The target is a DUF4268 domain-containing protein from a Clostridiaceae bacterium.

Target sequence: MAQARDIENYEKAYLDRKKDFALMRKNRRKVMSMYLGGILIECLLKTIIIKKNKIQKTVTVFEKSRRVAYWYNDENYKKLQSVKKPKKSDYKRLNNGFNPEHNLILALKQINEFYENITEEGIKRLEMLNRPINNQSFTSLRYTYDDEIPDEVYRQWEENFTYFINFFHKMRKNLIF

Starting minibinder sequence: MTEEEEEKMRRSRIQHLHYEIDYLKEQLRKVAKSGLSESSKEEKAEELKAEIKFDEEEIKELEEEIEEARRRRRRR

The two are predicted to dock like this:
């Protein structure tokens, strides 16, 4: 029996990581707060993408139906190998598995209800969470230091984070799965 | 950041936590209606209730921070 790659439980990860985030905020740990905040948003968005697209956590050989949405690119590649006459659009699907990885903007764009309702200002705020320092992914914060983050940059980050989290929760209530 | 702006940020975070609590309560209702075993329902319900309690405690802390800041302003 071939085993498909399991998908992480992002909803549970969010609940765990928000406790870490709260602790870092209380202790004014700027870098870890900004990093974990990005992880929280990533987990929230990925949870929606998976639920909305009904993505299977495990794909077996029997469940390789041609319309099953896949999370990782390697699952989409396996699905394309069973297509008799692949079209250009089939290769598009292969190149873009649903997993947005650490790109918060790409993640938002995969949720039409969110992307259609967010303002240009909201997109700008999310981009500042996505690439908060030196136009680098928020994951690069793992290699930086609190004394290199100006307090004003951190306060602006907090405003952007609070804005987006409130937007997310307002929009989530209106989603139909 | 001004004292007014700090209070707005804390109130906005409180609002976010209320939205999250509403979401967690919705999940609690879904667990009750699920096809899970009674022991599984109880376990998941306890986890969700603990998360709600954590969020309620954070709201309380934020409200205390707002009141403390207001007391400092009155003493000036």
């Amino acid at each position: 029996m071939a085993q498909a790659r399991d998908i992480e439980n992002y909803e549970k990860a969010y609940l765990d990581r928000k406790k870490d985030f709260a602790l870092m905020r209380k202790n004014r740990r700027k870098v870890m707060s900004m990093y974990l905040g990005g992880i929280l948003i990533e987990c929230l968005l990925k949870t929606i993408i998976i639920k909305k697209n009904k993505i299977q956590k495990t794909v077996t050989v029997f469940e390789k139906s041609r319309r099953v949405a896949y999370w990782y690119n390697d699952e989409n590649y396996k699905k394309l190998q069973s297509v008799k006459k692949p079209k250009k659009s089939d290769y598009k699907r292969l190149n873009n598995g649903f997993n947005p990885e650490h790109n918060l903007i790409l993640a938002l764009k995969q949720i039409n209800e969110f992307y259609e309702n967010i303002t240009e200002e909201g997109i700008k705020r999310l981009e500042m969470l996505n690439r908060p320092i030196n136009n680098q992914s928020f994951t690069s914060l793992r290699y930086t230091y609190d004394d290199e983050i100006p307090d004003e940059v951190y306060r602006q980050w907090e405003e952007n984070f609070t804005y987006f989290i409130n937007f997310f929760h307002k929009m989530r209530k209106n989603l139909i799965f | 950041m001004t004292e007014e702006e700090e209070e707005k940020m804390r109130r906005s975070r409180i609002q976010h936590l209320h939205y999250e609590i509403d979401y967690l309560k919705e999940q609690l209702r879904k667990v009750a209606k699920s096809g899970l075993s009674e022991s599984s329902k109880e376990e998941k319900a306890e986890e969700l209730k603990a998360e709600i309690k954590f969020d309620e405690e954070e709201i309380k802390e934020l409200e205390e921070e707002i009141e403390e800041a207001r007391r400092r302003r009155r003493r000036r």

Every structure and binding effect described here is a computational prediction, not a measurement.

The first mutant carries Y19->K in binder helix 1. The starting design cannot be placed reliably on the target, so Y19 has no assignable contacts. The predicted effect of the substitution is that binding gets weaker. The mutant cannot be placed either, leaving no structural explanation, and the starting design remains the baseline.

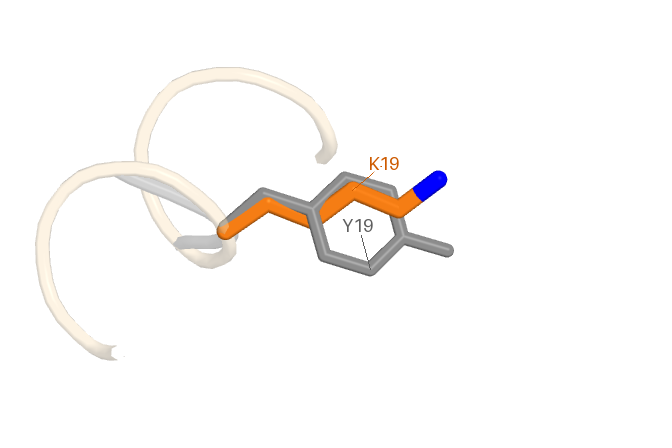
Y19->K, with the old binder laid onto the new pose; close-ups show old side chains in gray, new ones in orange and target residues in blue, though none is near enough here. Dashes in these pictures mark polar contacts in a single prediction; the text counts only contacts that most of the models share.

S12->L/E63->K changes one residue in each binder helix, neither with assignable contacts. In the computational screen, the pair is predicted to strengthen binding, and it becomes the baseline. Binder L12 rests against target T162, Y163 and N166, with a backbone hydrogen bond to N166, while K63 makes no lasting contact. Leucine plausibly supplies a nonpolar anchor, although the substitutions are not tested separately.

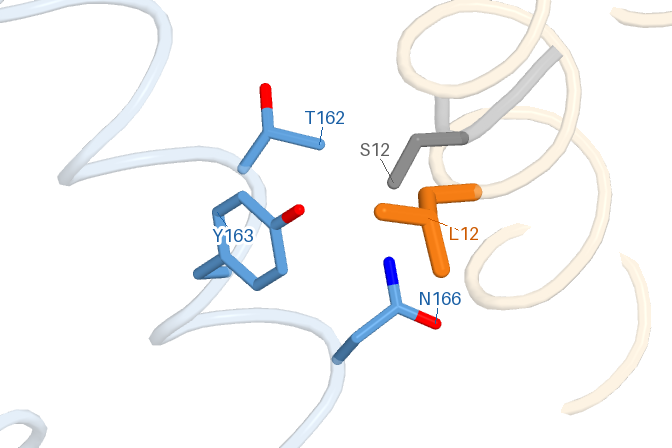
S12->L with target T162, Y163 and N166.

M9->L replaces a helix 1 methionine lying against target E159, T162 and Y163. It greatly improves predicted binding and is carried forward. L9 keeps the same neighbours, and binder R13 gains a salt bridge to target E158. Being less flexible than methionine, leucine may fill this patch at a lower cost in conformational freedom.

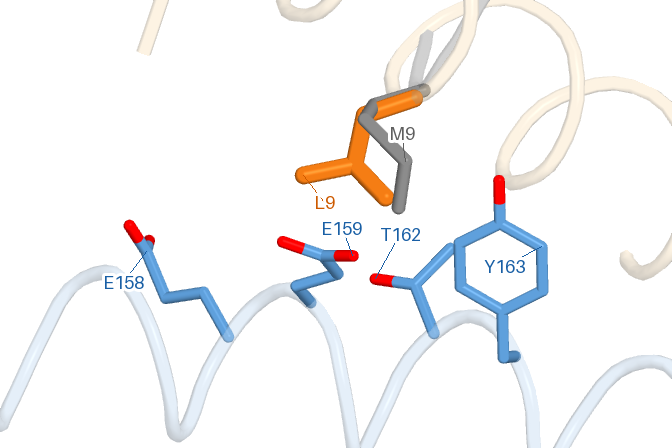
M9->L with target E158, E159, T162 and Y163.

E6->R reverses a charge on helix 1 at a position without steady target contact. Predicted affinity is about maintained, and the baseline stands. R6 finds no partner either, which probably explains the indifference.

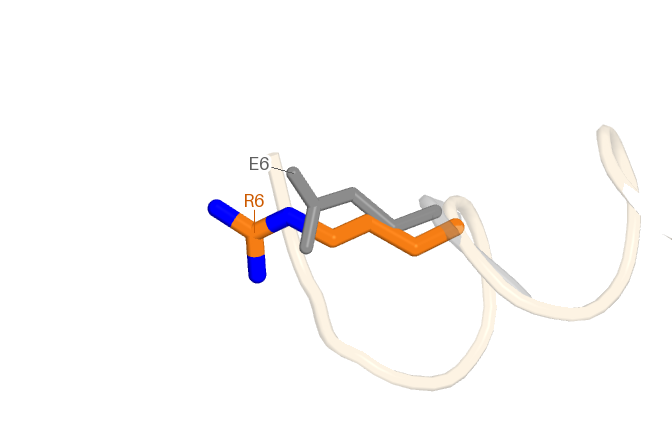
E6->R, with no target residue close enough to draw.

In helix 1, Q15->L/Y19->F alters a glutamine that grazes target N166 and K170 and a tyrosine resting on H169 and K170. If the binder takes on both, its engagement with the target is expected to be severely impaired, and neither is kept. Binder L15 only brushes N166, and F19 retains only H169. Binder H16 trades its packing against N166 for a hydrogen bond to H169. Losing polar groups near K170 may be costly, but the individual effects are unresolved.

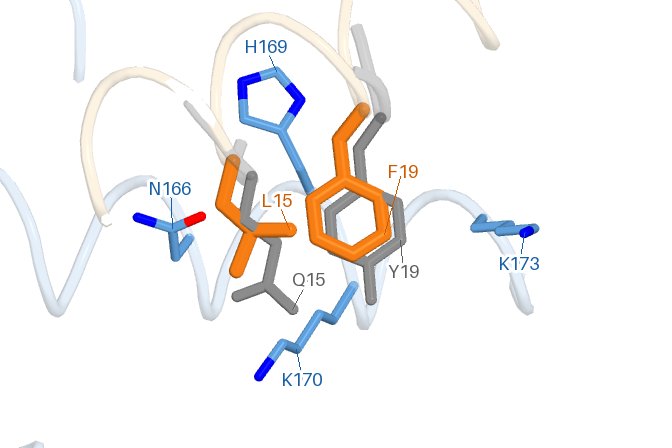
Q15->L/Y19->F with target N166, H169, K170 and K173.

L9->Y/E20->G changes two helix 1 residues: the leucine on target E159, T162 and Y163, and a glutamate that hydrogen-bonds to Y14, pairs with K18 and lies against Y14 and H169. The predicted effect is much weaker binding, so the baseline is retained. The mutant has no dependable placement. Tyrosine may crowd its site, while glycine removes the glutamate's interactions and tends to destabilize helices; either could be responsible.

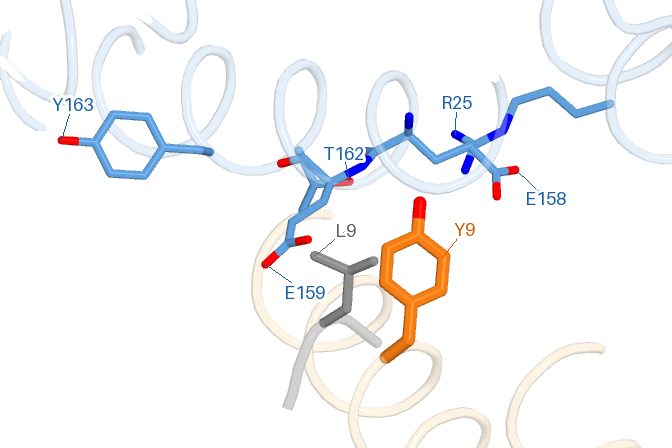
L9->Y with target R25, E158, E159, T162 and Y163.

E61->D shortens a helix 2 side chain that forms a salt bridge with target K26. The screen predicts essentially unchanged binding, and the substitution is not adopted. D61 keeps the bridge and also lies against K26, suggesting that either acid serves. Elsewhere, binder E65 pairs with target R25, and binder H16 loses its packing against N166.

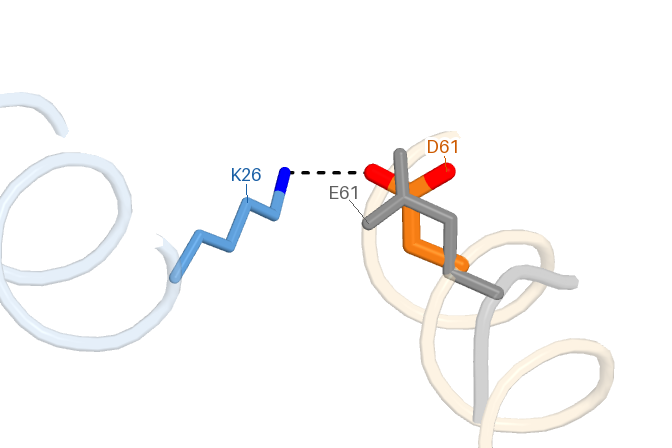
E61->D with target K26.

H16->S removes a helix 1 ring that sits against target I165, N166 and H169. It greatly improves computed binding and enters the baseline. S16 hydrogen-bonds to both the backbone and the side chain of N166, although the salt bridges from binder R13 to target E158 and from binder E58 to target R25 disappear. A compact hydrogen-bonding residue seems to suit this spot better than a bulky ring.

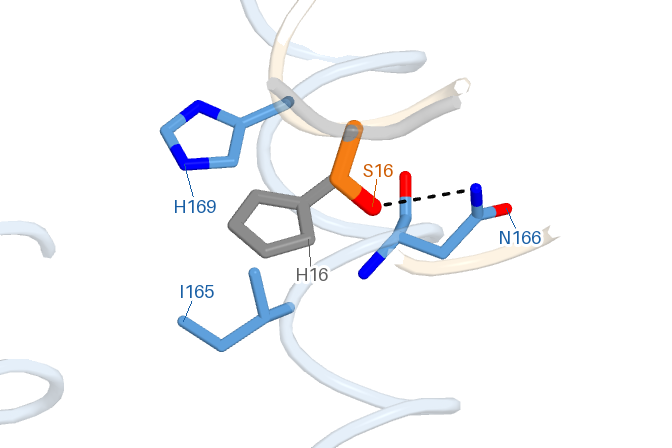
H16->S with target I165, N166 and H169.

E20->D shortens the binder glutamate that engages target Y14, K18 and H169. Predicted affinity is worsened, and E20 stays. D20 forms salt bridges with K18 and R172 and still touches H169, but loses both the hydrogen bond and the packing with Y14. Charge alone appears insufficient without glutamate's reach.

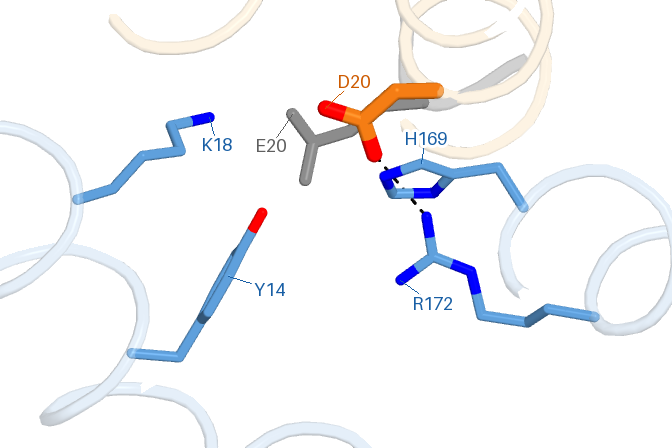
E20->D with target Y14, K18, H169 and R172.

Y19->M/F54->V removes two binder aromatics: Y19, now against target H169, K170 and K173, and F54 of helix 2, against target K18 and K19. With these substitutions, engagement is expected to be impaired, and the baseline is unchanged. M19 touches N166, H169 and K170, V54 retains only K19, and binder R13 leaves target T162. The rings may cover the long lysine side chains better, though neither substitution is isolated.

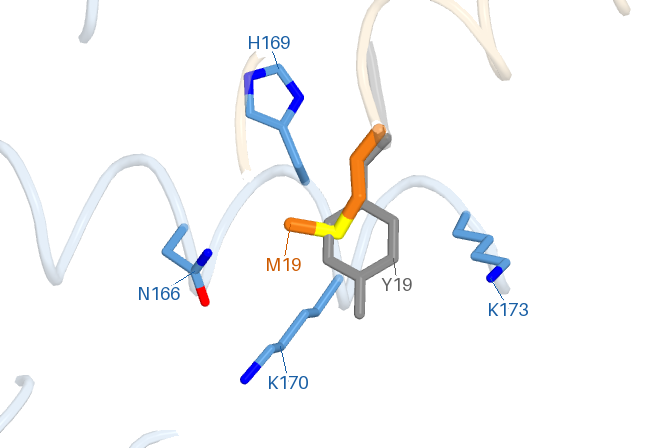
Y19->M with target N166, H169, K170 and K173.

K8->H replaces a helix 1 lysine in marginal contact with target Y163. Modelled binding gets neither appreciably stronger nor weaker, and K8 is retained. H8 forms a hydrogen bond to Y163, which perhaps does little more than replace one made with water.

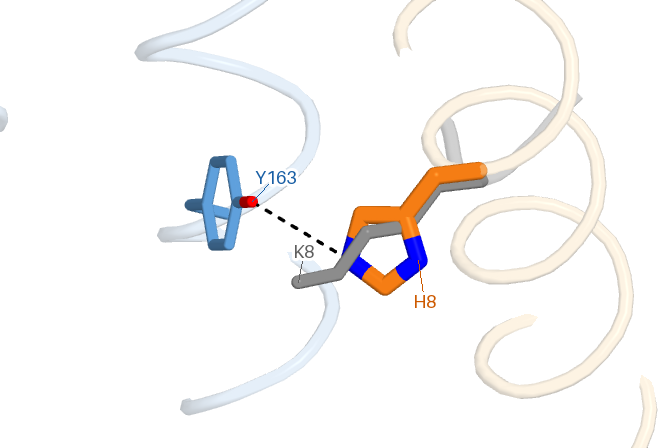
K8->H with target Y163.

S16->D/E20->R changes the binder serine bonded to target N166 and the glutamate engaging Y14, K18 and H169. In the screen, the pair is predicted to weaken binding greatly, and the mutant is dropped. No reliable complex is obtained. Arginine would bring a positive charge beside target K18, and aspartate could bury a charge while removing a hydrogen-bond donor, but their shares cannot be separated.

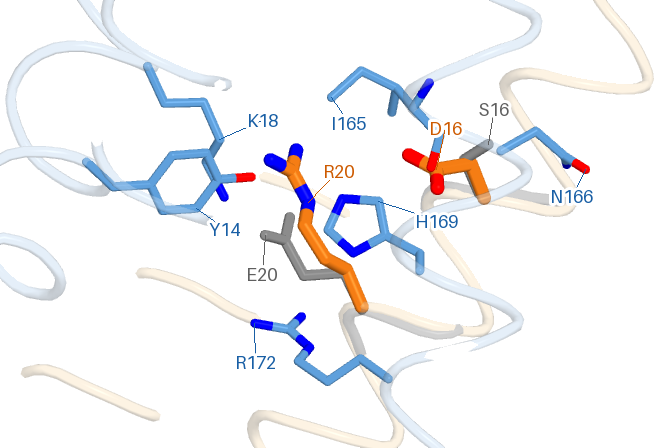
S16->D/E20->R laid onto the earlier design's pose, with target Y14, K18, I165, N166, H169 and R172.

In helix 1, R13->H/Y23->S replaces an arginine that touches target T162 near the like-charged R25, and a tyrosine that hydrogen-bonds to target K51 and lies against R172. The pair greatly weakens modelled binding and is not carried forward. H13 only skims R25 and T162, and S23 scarcely reaches R172. Thinner contact at either site could account for the loss.

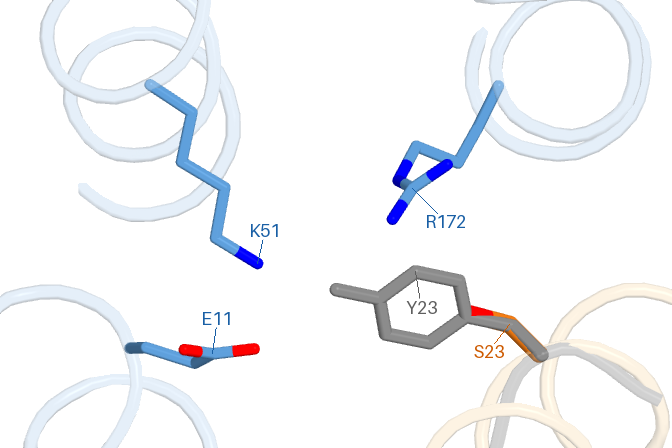
Y23->S with target E11, K51 and R172.

K8->Y/L9->E alters the binder lysine at the fringe of target Y163 and the leucine on E159, T162 and Y163. Predicted affinity is worsened, and the baseline holds. Y8 has no stable contact, while E9 touches E159 and T162 and hydrogen-bonds to the latter. Binder positions 9 and 12 both lose Y163, and S16 exchanges its earlier bonds to N166 for one through its own backbone. An acid beside target E159 may shift the helix, although Y8 could contribute.

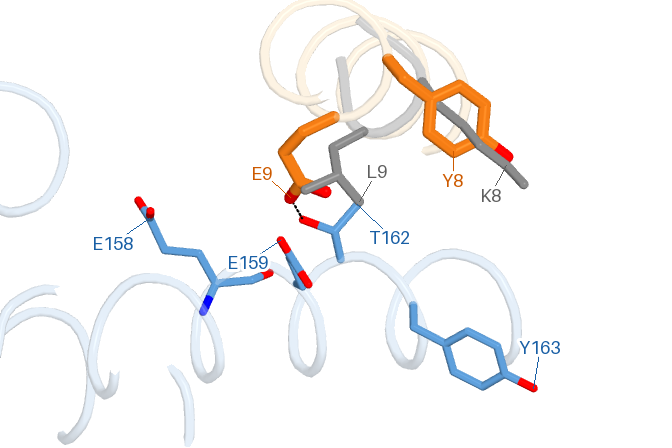
K8->Y/L9->E with target E158, E159, T162 and Y163.

Y23->R replaces the binder tyrosine that contacts target K51 and R172. If the binder takes on this substitution, its engagement is expected to be impaired, so Y23 remains. R23 forms a salt bridge with target E11, to which binder Q27 also hydrogen-bonds. However, R23 lies close to the positive R172, and binder E20 loses contact with H169. Repulsion and lost ring packing probably outweigh the new bonds.

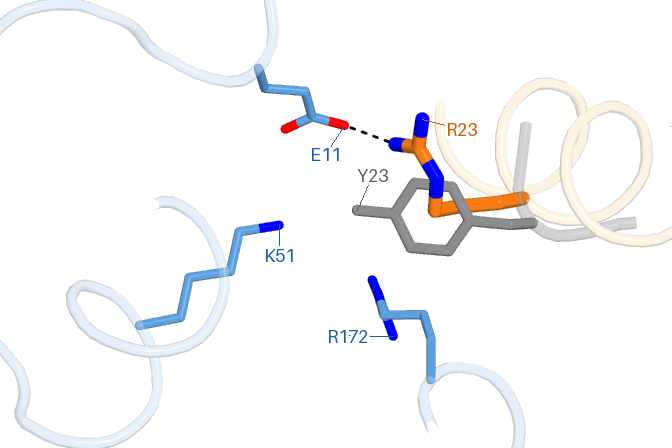
Y23->R with target E11, K51 and R172.

L12->F enlarges the binder leucine seated on target T162, Y163 and N166. The predicted effect is weaker binding, and leucine is kept. F12 still touches Y163 and N166 but loses T162 and the backbone hydrogen bond to N166, while binder E58 regains its bridge to target R25. The ring seems to fit this surface less well than a branched aliphatic chain.

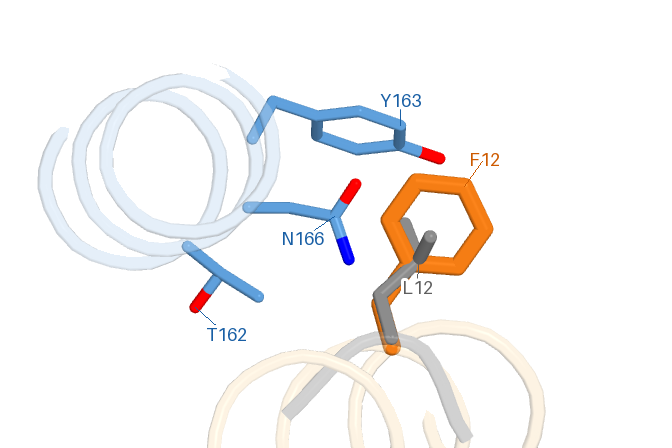
L12->F with target T162, Y163 and N166.

E51->M replaces a helix 2 glutamate that lies against target L15 and pairs with target K19. The screen predicts about the same binding, and the baseline stands. M51 gives up that salt bridge and touches target L15 and K18. Binder E47 pairs with target K12, and binder F54 shifts from K18 to A22, so gains and losses may cancel.

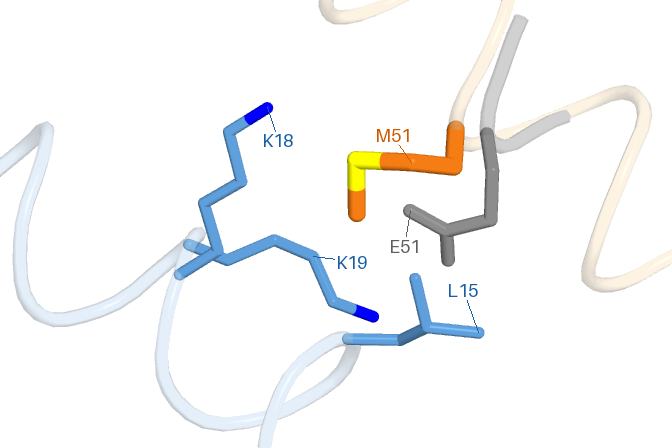
E51->M with target L15, K18 and K19.

R13->Q/S16->N changes the binder arginine on target T162, close to R25, and the serine bonded to N166. The pair improves predicted binding and becomes the baseline. Q13 stays against T162 and hydrogen-bonds to it and to E158. N16 bonds to N166 and the backbone of T162 while touching I165, N166 and H169. Binder L9 moves from Y163 to E158, and binder R10 pairs with E158, though near target R25. Two neutral amides appear to complement this polar surface, but neither can be credited alone.

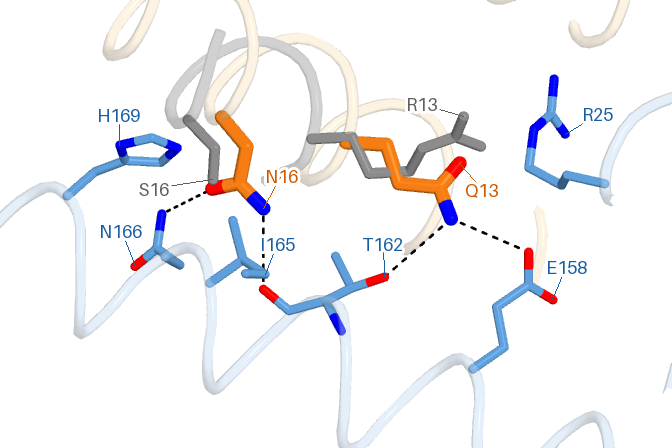
R13->Q/S16->N with target R25, E158, T162, I165, N166 and H169.

This mutant is the best design overall, differing from the start by M9->L/S12->L/R13->Q/H16->N/E63->K. It is predicted to bind far better than the starting design, with a confidently modelled interface.

Final sequence: MTEEEEEKLRRLQIQNLHYEIDYLKEQLRKVAKSGLSESSKEEKAEELKAEIKFDEEEIKELKEEIEEARRRRRRR

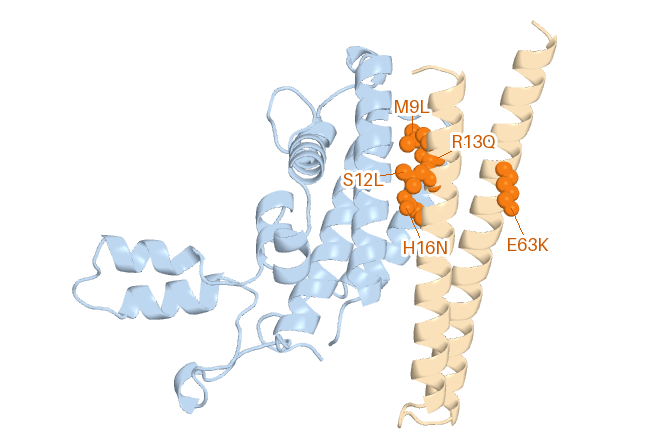
The final complex, with the target in pale blue, the binder in pale orange and side chains that differ from the start as orange spheres.

The predictions favor a binder whose first helix follows the target surface from E158 to R172. Leucine suits binder positions 9 and 12, around target T162. Neutral hydrogen-bonding residues suit the next turn: serine is preferred to histidine at 16, and Q13 with N16 does better still. Binder position 20 favors glutamate, which reaches both target Y14 and K18. Tyrosines at 19 and 23 cover target H169, K170 and R172, and every mutant replacing either fares worse.

Helix 2 presents F54 and several acids to the target's basic K18, K19, R25 and K26, with methionine tolerated at binder position 51 and aspartate at 61. The single substitutions at binder positions 6 and 8 matter little. The predictions disfavor phenylalanine at 12, a shorter acid at 20, and positive charges at 19 or 23. On the less certain evidence of double mutants, they also argue against acids at 9 or 16, tyrosine at 9, glycine or arginine at 20, and small side chains at 23 or 54.